Student: The target is the secretion system C-terminal sorting domain-containing protein from an Ignavibacteriota bacterium.

Target sequence: MGKTMEEILPTEFQLKQNYPNPFKERTTIKFCVRDKARIGVEVFDSGRNKVETLVKEIKEAGTYKVEFNAKELANGIYFYRLQAGDFIETKKMVLLR

Starting binder: MKSKLEKLKELRKKLKKIGEKIKKEGKDKKLVEKFLTAFAKFMALVDNDLIEEIKDFVNKHKISLDFSDFSLEQMDNWLKLVDMAIEKLEQ

Predicted complex (target, then binder):
């Protein structure tokens, strides 16, 4: 299927708010890639300790989503960060079982 | 129809009311769960435009964002964070 006018490529790198938020077990993180780039999406606790790397690969321009699974993490507030070259954006998500 | 700021202010009022009950009656499990649920909703609703302010406040005041660390001291710190967030959004 070719792209429609509604499916034009992103004009910006962008990190979107996870959904659901708060989440109990799983949440989806969406992000936009403006240009082909090496993409990192990482989750951190409040002490800046890396909890998980969700994405570490080169991606073409487009809109993506990835699922985060809390596994055995404690309820609390976590941060997730998109890094694409010089672009860095951080958002927070709330785990509450 | 309520604005985001109005919803945050309602959550702050609820958090303070539950917090006073906890201080008076102790750390009853259900009261603590109600507090944490309201705090989670507050933090999920607060704008990510405040992400750096929140990180700075948490670092400056040595606040734990791990809910298993609940204590009367941490509850007070979380209430201060709630007040800071609303103050910034009202600017």
């Amino acid at each position: 299927m070719g792209k429609t006018m509604e499916e034009i490529l992103p004009t910006e790198f962008q990190l979107k708010q996870n959904y659901p938020n708060p989440f109990k077990e799983r949440t989806t993180i969406k992000f936009c890639v403006r240009d082909k780039a090496r993409i990192g999406v990482e989750v951190f606790d409040s002490g800046r300790n890396k909890v998980e790397t969700l994405v570490k690969e080169i991606k073409e321009a487009g809109t993506y989503k990835v699922e985060f699974n809390a596994k055995e993490l404690a309820n609390g507030i976590y941060f997730y960060r998109l890094q694409a070259g010089d672009f860095i954006e951080t958002k927070k998500m709330v785990l509450l079982r | 129809m309520k604005s985001k700021l109005e919803k945050l202010k309602e959550l702050r009022k609820k958090l303070k009311k539950i917090g006073e009950k906890i201080k008076k009656e102790g750390k009853d499990k259900k009261l603590v769960e109600k507090f944490l649920t309201a705090f989670a909703k507050f933090m999920a609703l607060v704008d990510n435009d405040l992400i750096e302010e929140i990180k700075d406040f948490v670092n400056k005041h040595k606040i734990s964002l791990d809910f298993s660390d609940f204590s009367l001291e941490q509850m007070d710190n979380w209430l201060k964070l709630v007040d800071m967030a609303i103050e910034k959004l009202e600017q």

Tutor: All structures and binding effects here are computed predictions, not measurements.

Student: Take L to E at binder position 36. Does it bind better or worse than the starting design, our reference?

Tutor: Worse; predicted binding drops. L36, in helix 2, has no steady target contact. Glutamate touches and hydrogen-bonds to target Y19, but the binder sits differently, so that bond may come at the expense of a better arrangement.

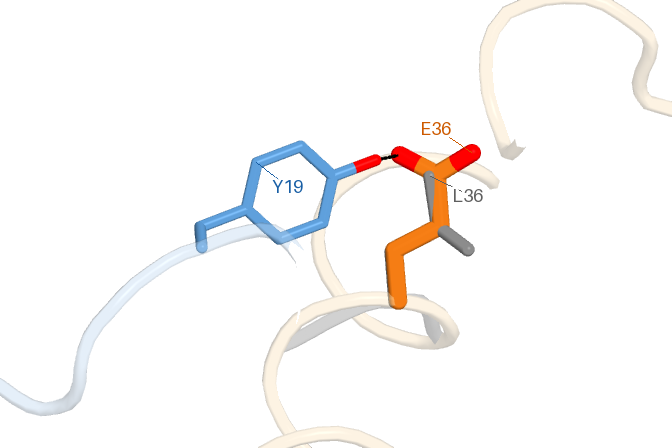
L to E at position 36 near target Y19, with the old side chain gray, the new one orange and target residues blue. Only one of the repeated predictions is pictured each time, with dashes for its possible hydrogen bonds; the text goes by what most predictions agree on, which may be fewer bonds.

Student: Should L to M at position 36 go into affinity maturation?

Tutor: No; it is predicted to undermine binding badly. The mutant has no reliable placement on the target. Perhaps leucine supports the binder's own fold.

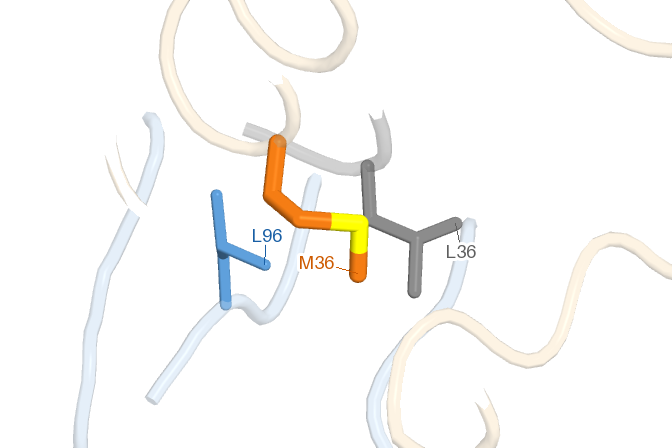
L to M at position 36, with target L96.

Student: Is V to A at position 46 an improvement or a regression?

Tutor: A predicted improvement, and the new reference. This loop residue hydrogen-bonds through its backbone to target K92 either way, while binder T37 loses touch with target L96. The contacts don't explain the gain, though a smaller side chain may let the loop settle.

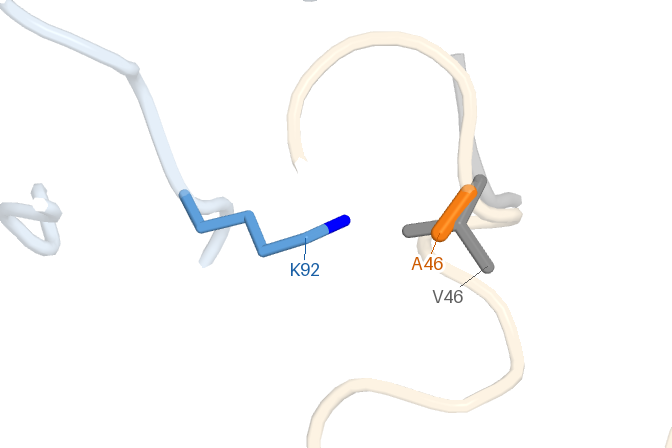
V to A at position 46, with target K92.

Student: Is binding lost with M to V at position 43?

Tutor: Yes, modelled binding declines sharply. Valine keeps this helix 2 residue's contacts with target I77 and K92, backbone hydrogen bond included, and adds V94. But binder A44 loses target V94, I51 loses K92, and L65 loses its bond to S46. The short, branched side chain may unsettle the surrounding fit.

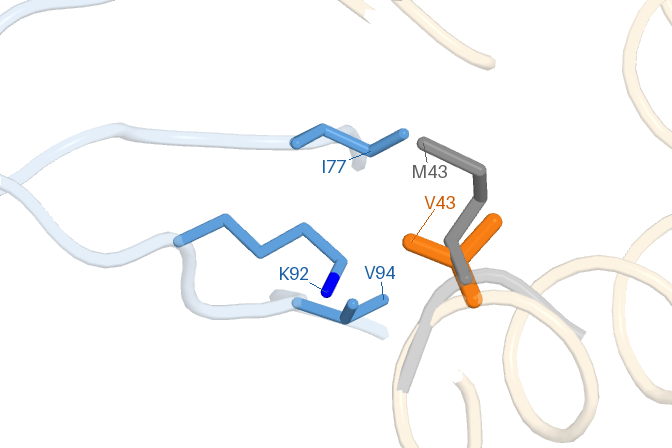
M to V at position 43, with target I77, K92 and V94.

Student: Is L to Q at position 65 expected to increase affinity?

Tutor: No; a large decrease is expected. This loop leucine rests against target S46, I77 and F79, with backbone hydrogen bonds to S46 and I77. Glutamine keeps only a hydrogen bond to S46, probably being too polar for that greasy patch.

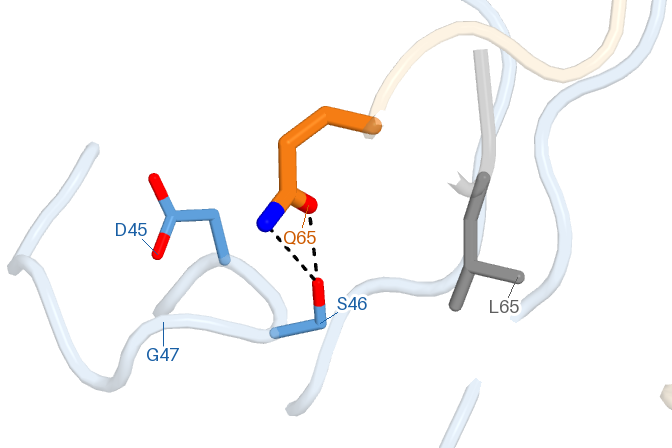
L to Q at position 65, with target D45, S46 and G47.

Student: Would L to F at position 65 bind better or worse?

Tutor: Far worse, by prediction. Phenylalanine keeps all of leucine's contacts, so they don't explain it. Shape presumably matters as well as greasiness.

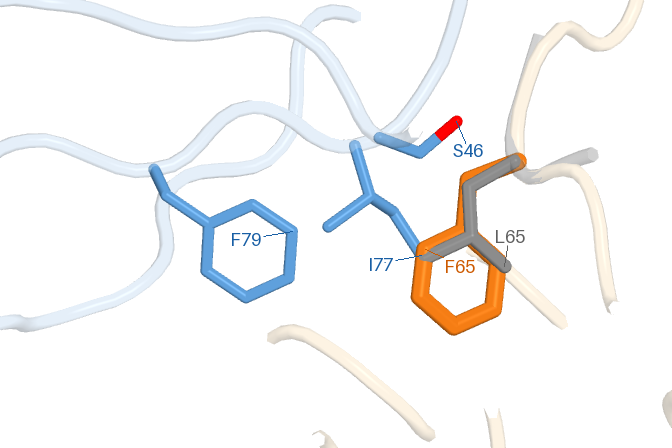
L to F at position 65, with target S46, I77 and F79.

Student: Is A to I at position 40 worth carrying forward?

Tutor: No; it is predicted to harm binding severely. A40, in helix 2, lies against target L96, whereas the mutant finds no dependable binding position. There may be too little room for isoleucine.

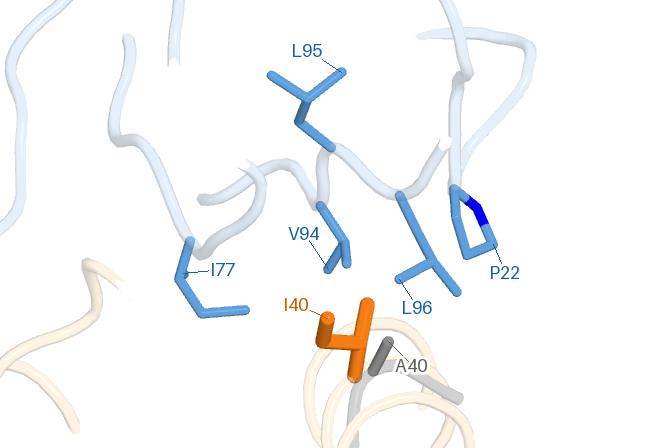
A to I at position 40, overlaid on the earlier pose, with target P22, I77, V94 and L96.

Student: Is M to L at position 43 a step forward or back?

Tutor: A large predicted step back. Methionine nestles against target I77 and K92, but with leucine the complex is uncertain. Both branched replacements fare badly, suggesting a need for a slender, flexible chain.

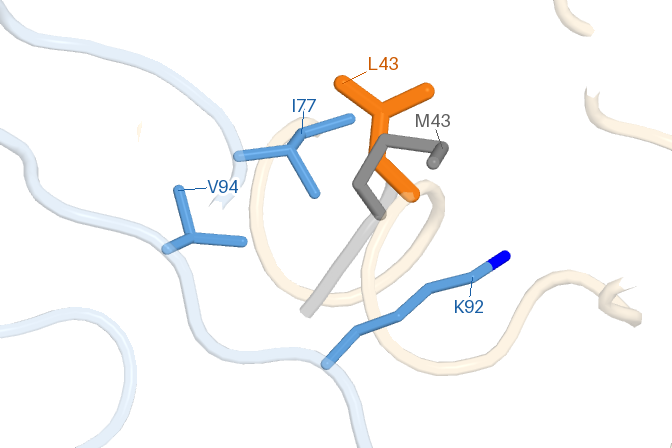
M to L at position 43, with target I77, K92 and V94.

Student: Does K to W at position 55 cost binding?

Tutor: No, it brings a large predicted gain and becomes the reference. Lysine, in helix 3, touches only target F79. Tryptophan also reaches F44, S46, R48 and T90, and hydrogen-bonds to the S46 backbone. Binder D56 gains a salt bridge to target R48, and binder N59 a bond to the S46 backbone. An uncharged side chain spanning F79 and T90 probably suits this surface.

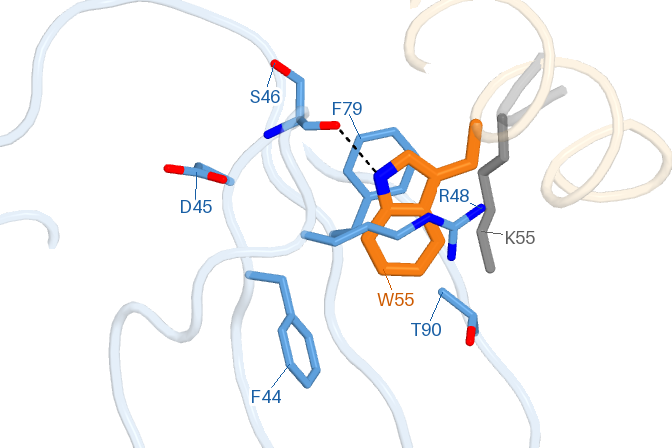
K to W at position 55, with target F44, S46, R48, F79 and T90.

Student: Should F to W at position 67 raise affinity?

Tutor: No; a steep fall is expected. This loop phenylalanine contacts target N75, G76, I77 and L96, and bonds backbone to backbone with N75. Tryptophan keeps all that and adds V94, so the contacts leave the loss unexplained.

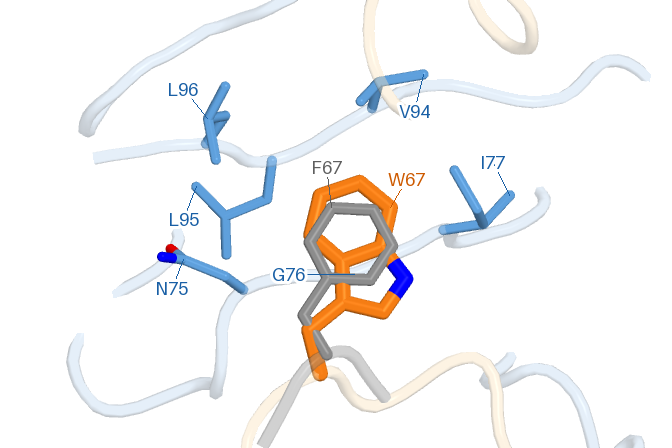
F to W at position 67, with target N75, G76, I77, V94 and L96.

Student: I'm considering ordering L to N at position 65. Better or worse?

Tutor: Much worse in the model. Asparagine gives up target S46, I77 and F79 and touches only N75, while binder F67 also loses I77. A few contacts form elsewhere, but the polar residue seems to dislodge the loop.

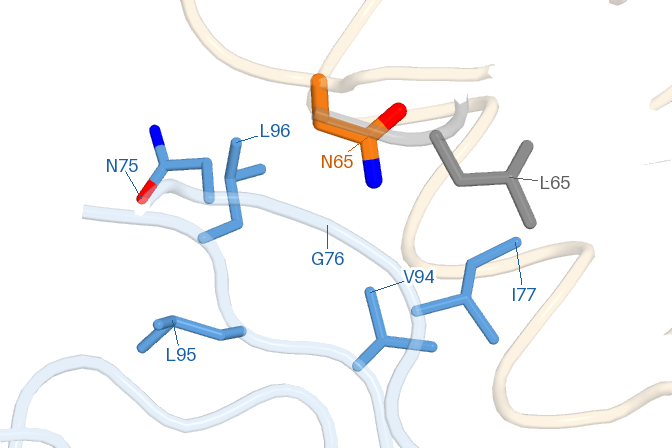
L to N at position 65, with target N75, G76 and I77.

Student: Does I to Y at position 51 belong in the maturation round?

Tutor: No; predicted binding suffers greatly. From helix 3, isoleucine fits against target F79, T90, K91 and K92. Tyrosine retains only T90, probably because its ring is too bulky for that niche.

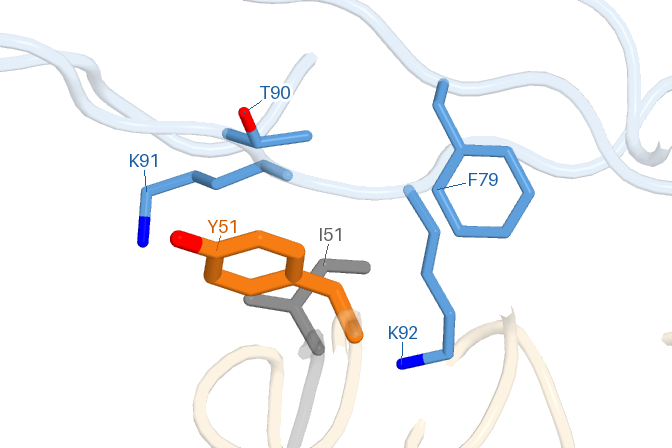
I to Y at position 51, with target F79, T90, K91 and K92.

Student: Improvement or regression for L to E at position 65?

Tutor: A large predicted regression. Glutamate hydrogen-bonds to target S46 and, backbone to backbone, to G76, but leaves I77 and F79. Polar bonds apparently cannot replace leucine's nonpolar fit.

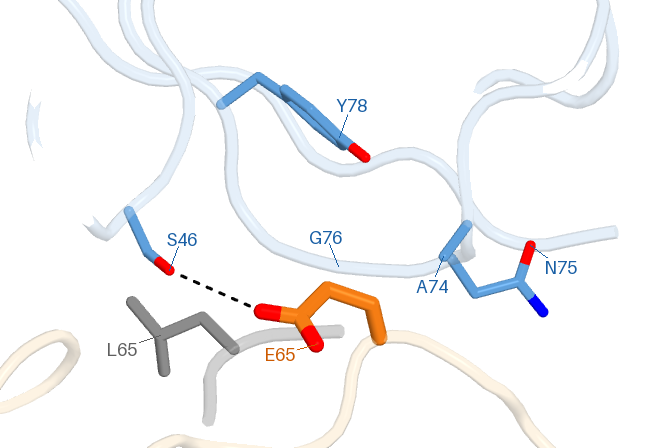
L to E at position 65, with target S46, N75 and G76.

Student: Is binding lost with L to Q at position 65, now that the reference carries W55?

Tutor: Yes, computed binding again declines sharply. Glutamine touches only target S46, and binder F67 loses target I77. W55 doesn't rescue this swap.

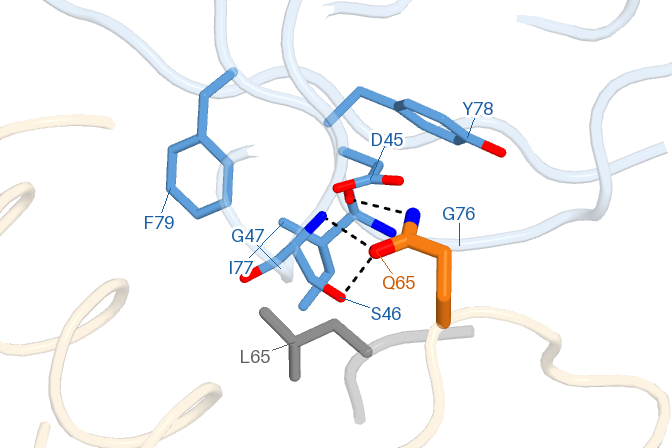
L to Q at position 65, with target S46, I77 and F79.

Student: Is W to M at position 55 expected to increase affinity?

Tutor: No; little change is expected, and W55 stays. Methionine keeps target F79 and T90 but drops F44, S46 and R48, and binder N59 loses its bond to S46. That suggests F79 and T90 matter most here.

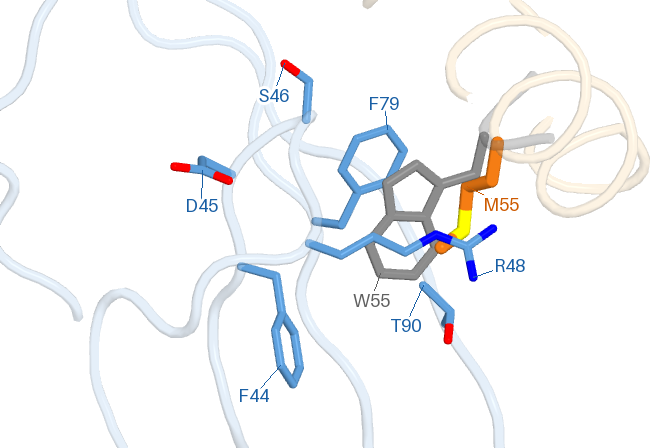
W to M at position 55, with target F44, S46, R48, F79 and T90.

Student: Does the mutant with F to L at position 67 bind better or worse?

Tutor: Worse; predicted binding drops. Leucine keeps target N75, G76 and I77 and the backbone bond, but misses L96. With tryptophan also poorer, phenylalanine seems the best-fitting size.

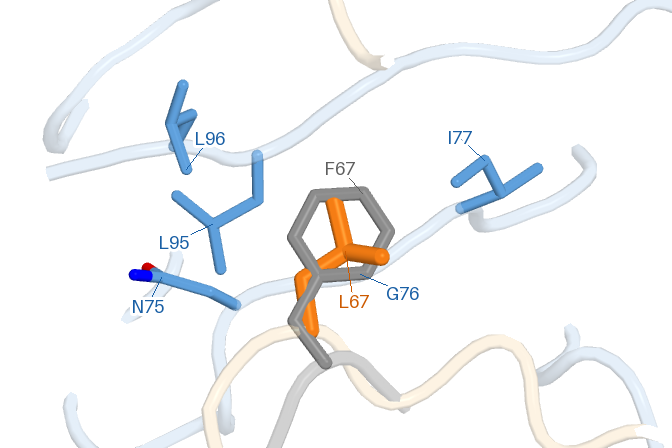
F to L at position 67, with target N75, G76, I77 and L96.

Student: Should D to E at position 66 go forward?

Tutor: Yes; it is predicted to boost binding and becomes the reference. The loop aspartate only grazes target A74 and N75. Glutamate, with the same charge and probably helped by its length, settles against both and hydrogen-bonds to the N75 backbone. Binder A44, D47 and W55 gain hydrogen bonds to target N21, K92 and D45 respectively, though binder N59 and L65 lose theirs to S46.

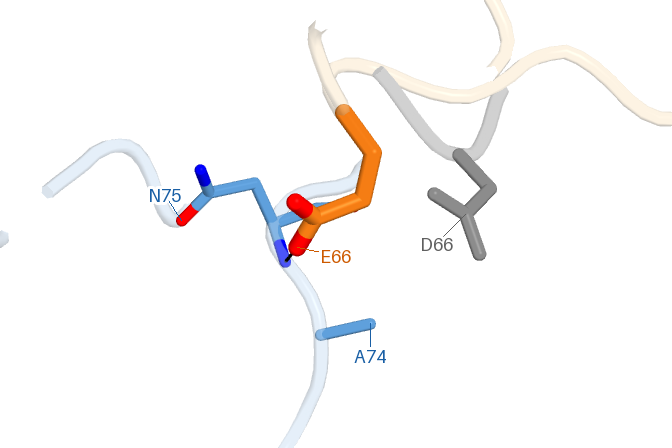
D to E at position 66, with target A74 and N75.

Student: Is A to L at position 44 an advance or a setback?

Tutor: A predicted setback. Both residues touch target N21, P22 and V94 from helix 2, but leucine loses the backbone bond to N21. Binder A40 also loses target L96, and binder D47 its bond to K92. The extra bulk may prop the helix away.

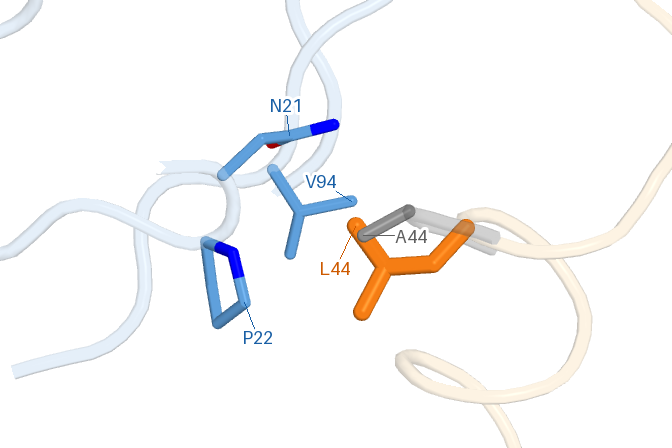
A to L at position 44, with target N21, P22 and V94.

Student: Is binding lost with W to I at position 55?

Tutor: Yes, modelled binding declines. Isoleucine keeps target R48 and F79 but loses F44, S46, T90 and the bonds to the D45 and S46 backbones. Like lysine, and unlike methionine, it misses T90, which may be the important difference.

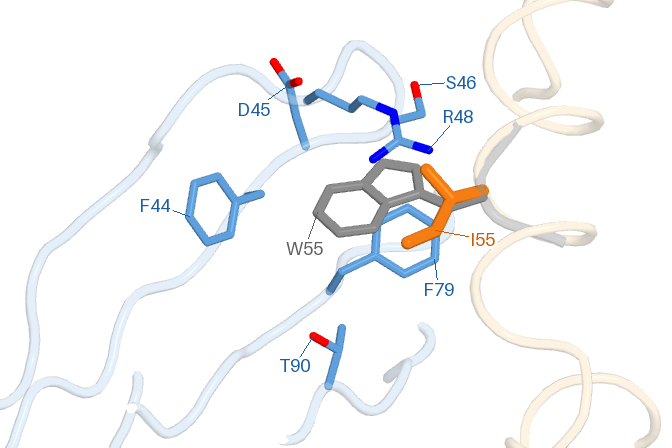
W to I at position 55, with target F44, S46, R48, F79 and T90.

Student: Which design comes out best?

Tutor: The one combining V to A at position 46, K to W at position 55 and D to E at position 66. It is predicted to bind far better than the start, with a confidently modelled interface.

Final binder: MKSKLEKLKELRKKLKKIGEKIKKEGKDKKLVEKFLTAFAKFMALADNDLIEEIWDFVNKHKISLEFSDFSLEQMDNWLKLVDMAIEKLEQ

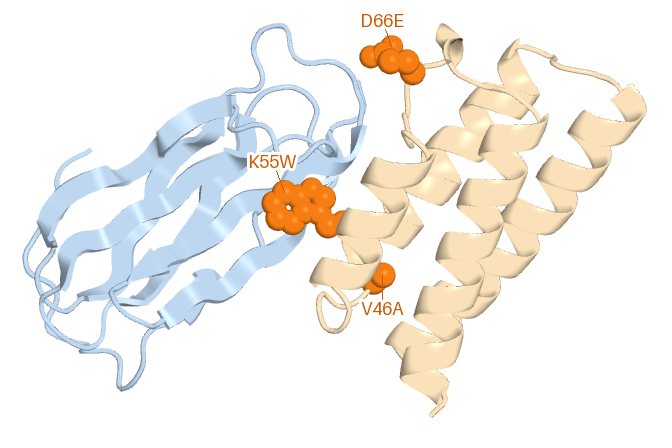
The final complex, target pale blue and binder pale orange, with side chains that differ from the start as orange spheres.

Student: So what does this target want from a binder?

Tutor: The predictions favor well-fitted nonpolar side chains on its strands: slender M43 against target I77 and K92, I51 among F79 and T90 to K92, and tryptophan or methionine at binder position 55 spanning F79 and T90. They favor alanine at binder positions 40, 44 and 46, and glutamate at 66 reaching target N75. Untested polar support comes from binder N48 bonding to target Q17 and K92, and binder E52 and D56 pairing with target R48.

They also favor keeping binder L36, L65 and F67, although in the final model L65 has shifted to target N75 and G76, and F67 makes no steady contact. Avoid bulk at binder positions 40, 44 and 51, branching at 43, lysine or isoleucine at 55, and polar or aromatic replacements at 65. Extra contacts alone do not assure better predicted binding.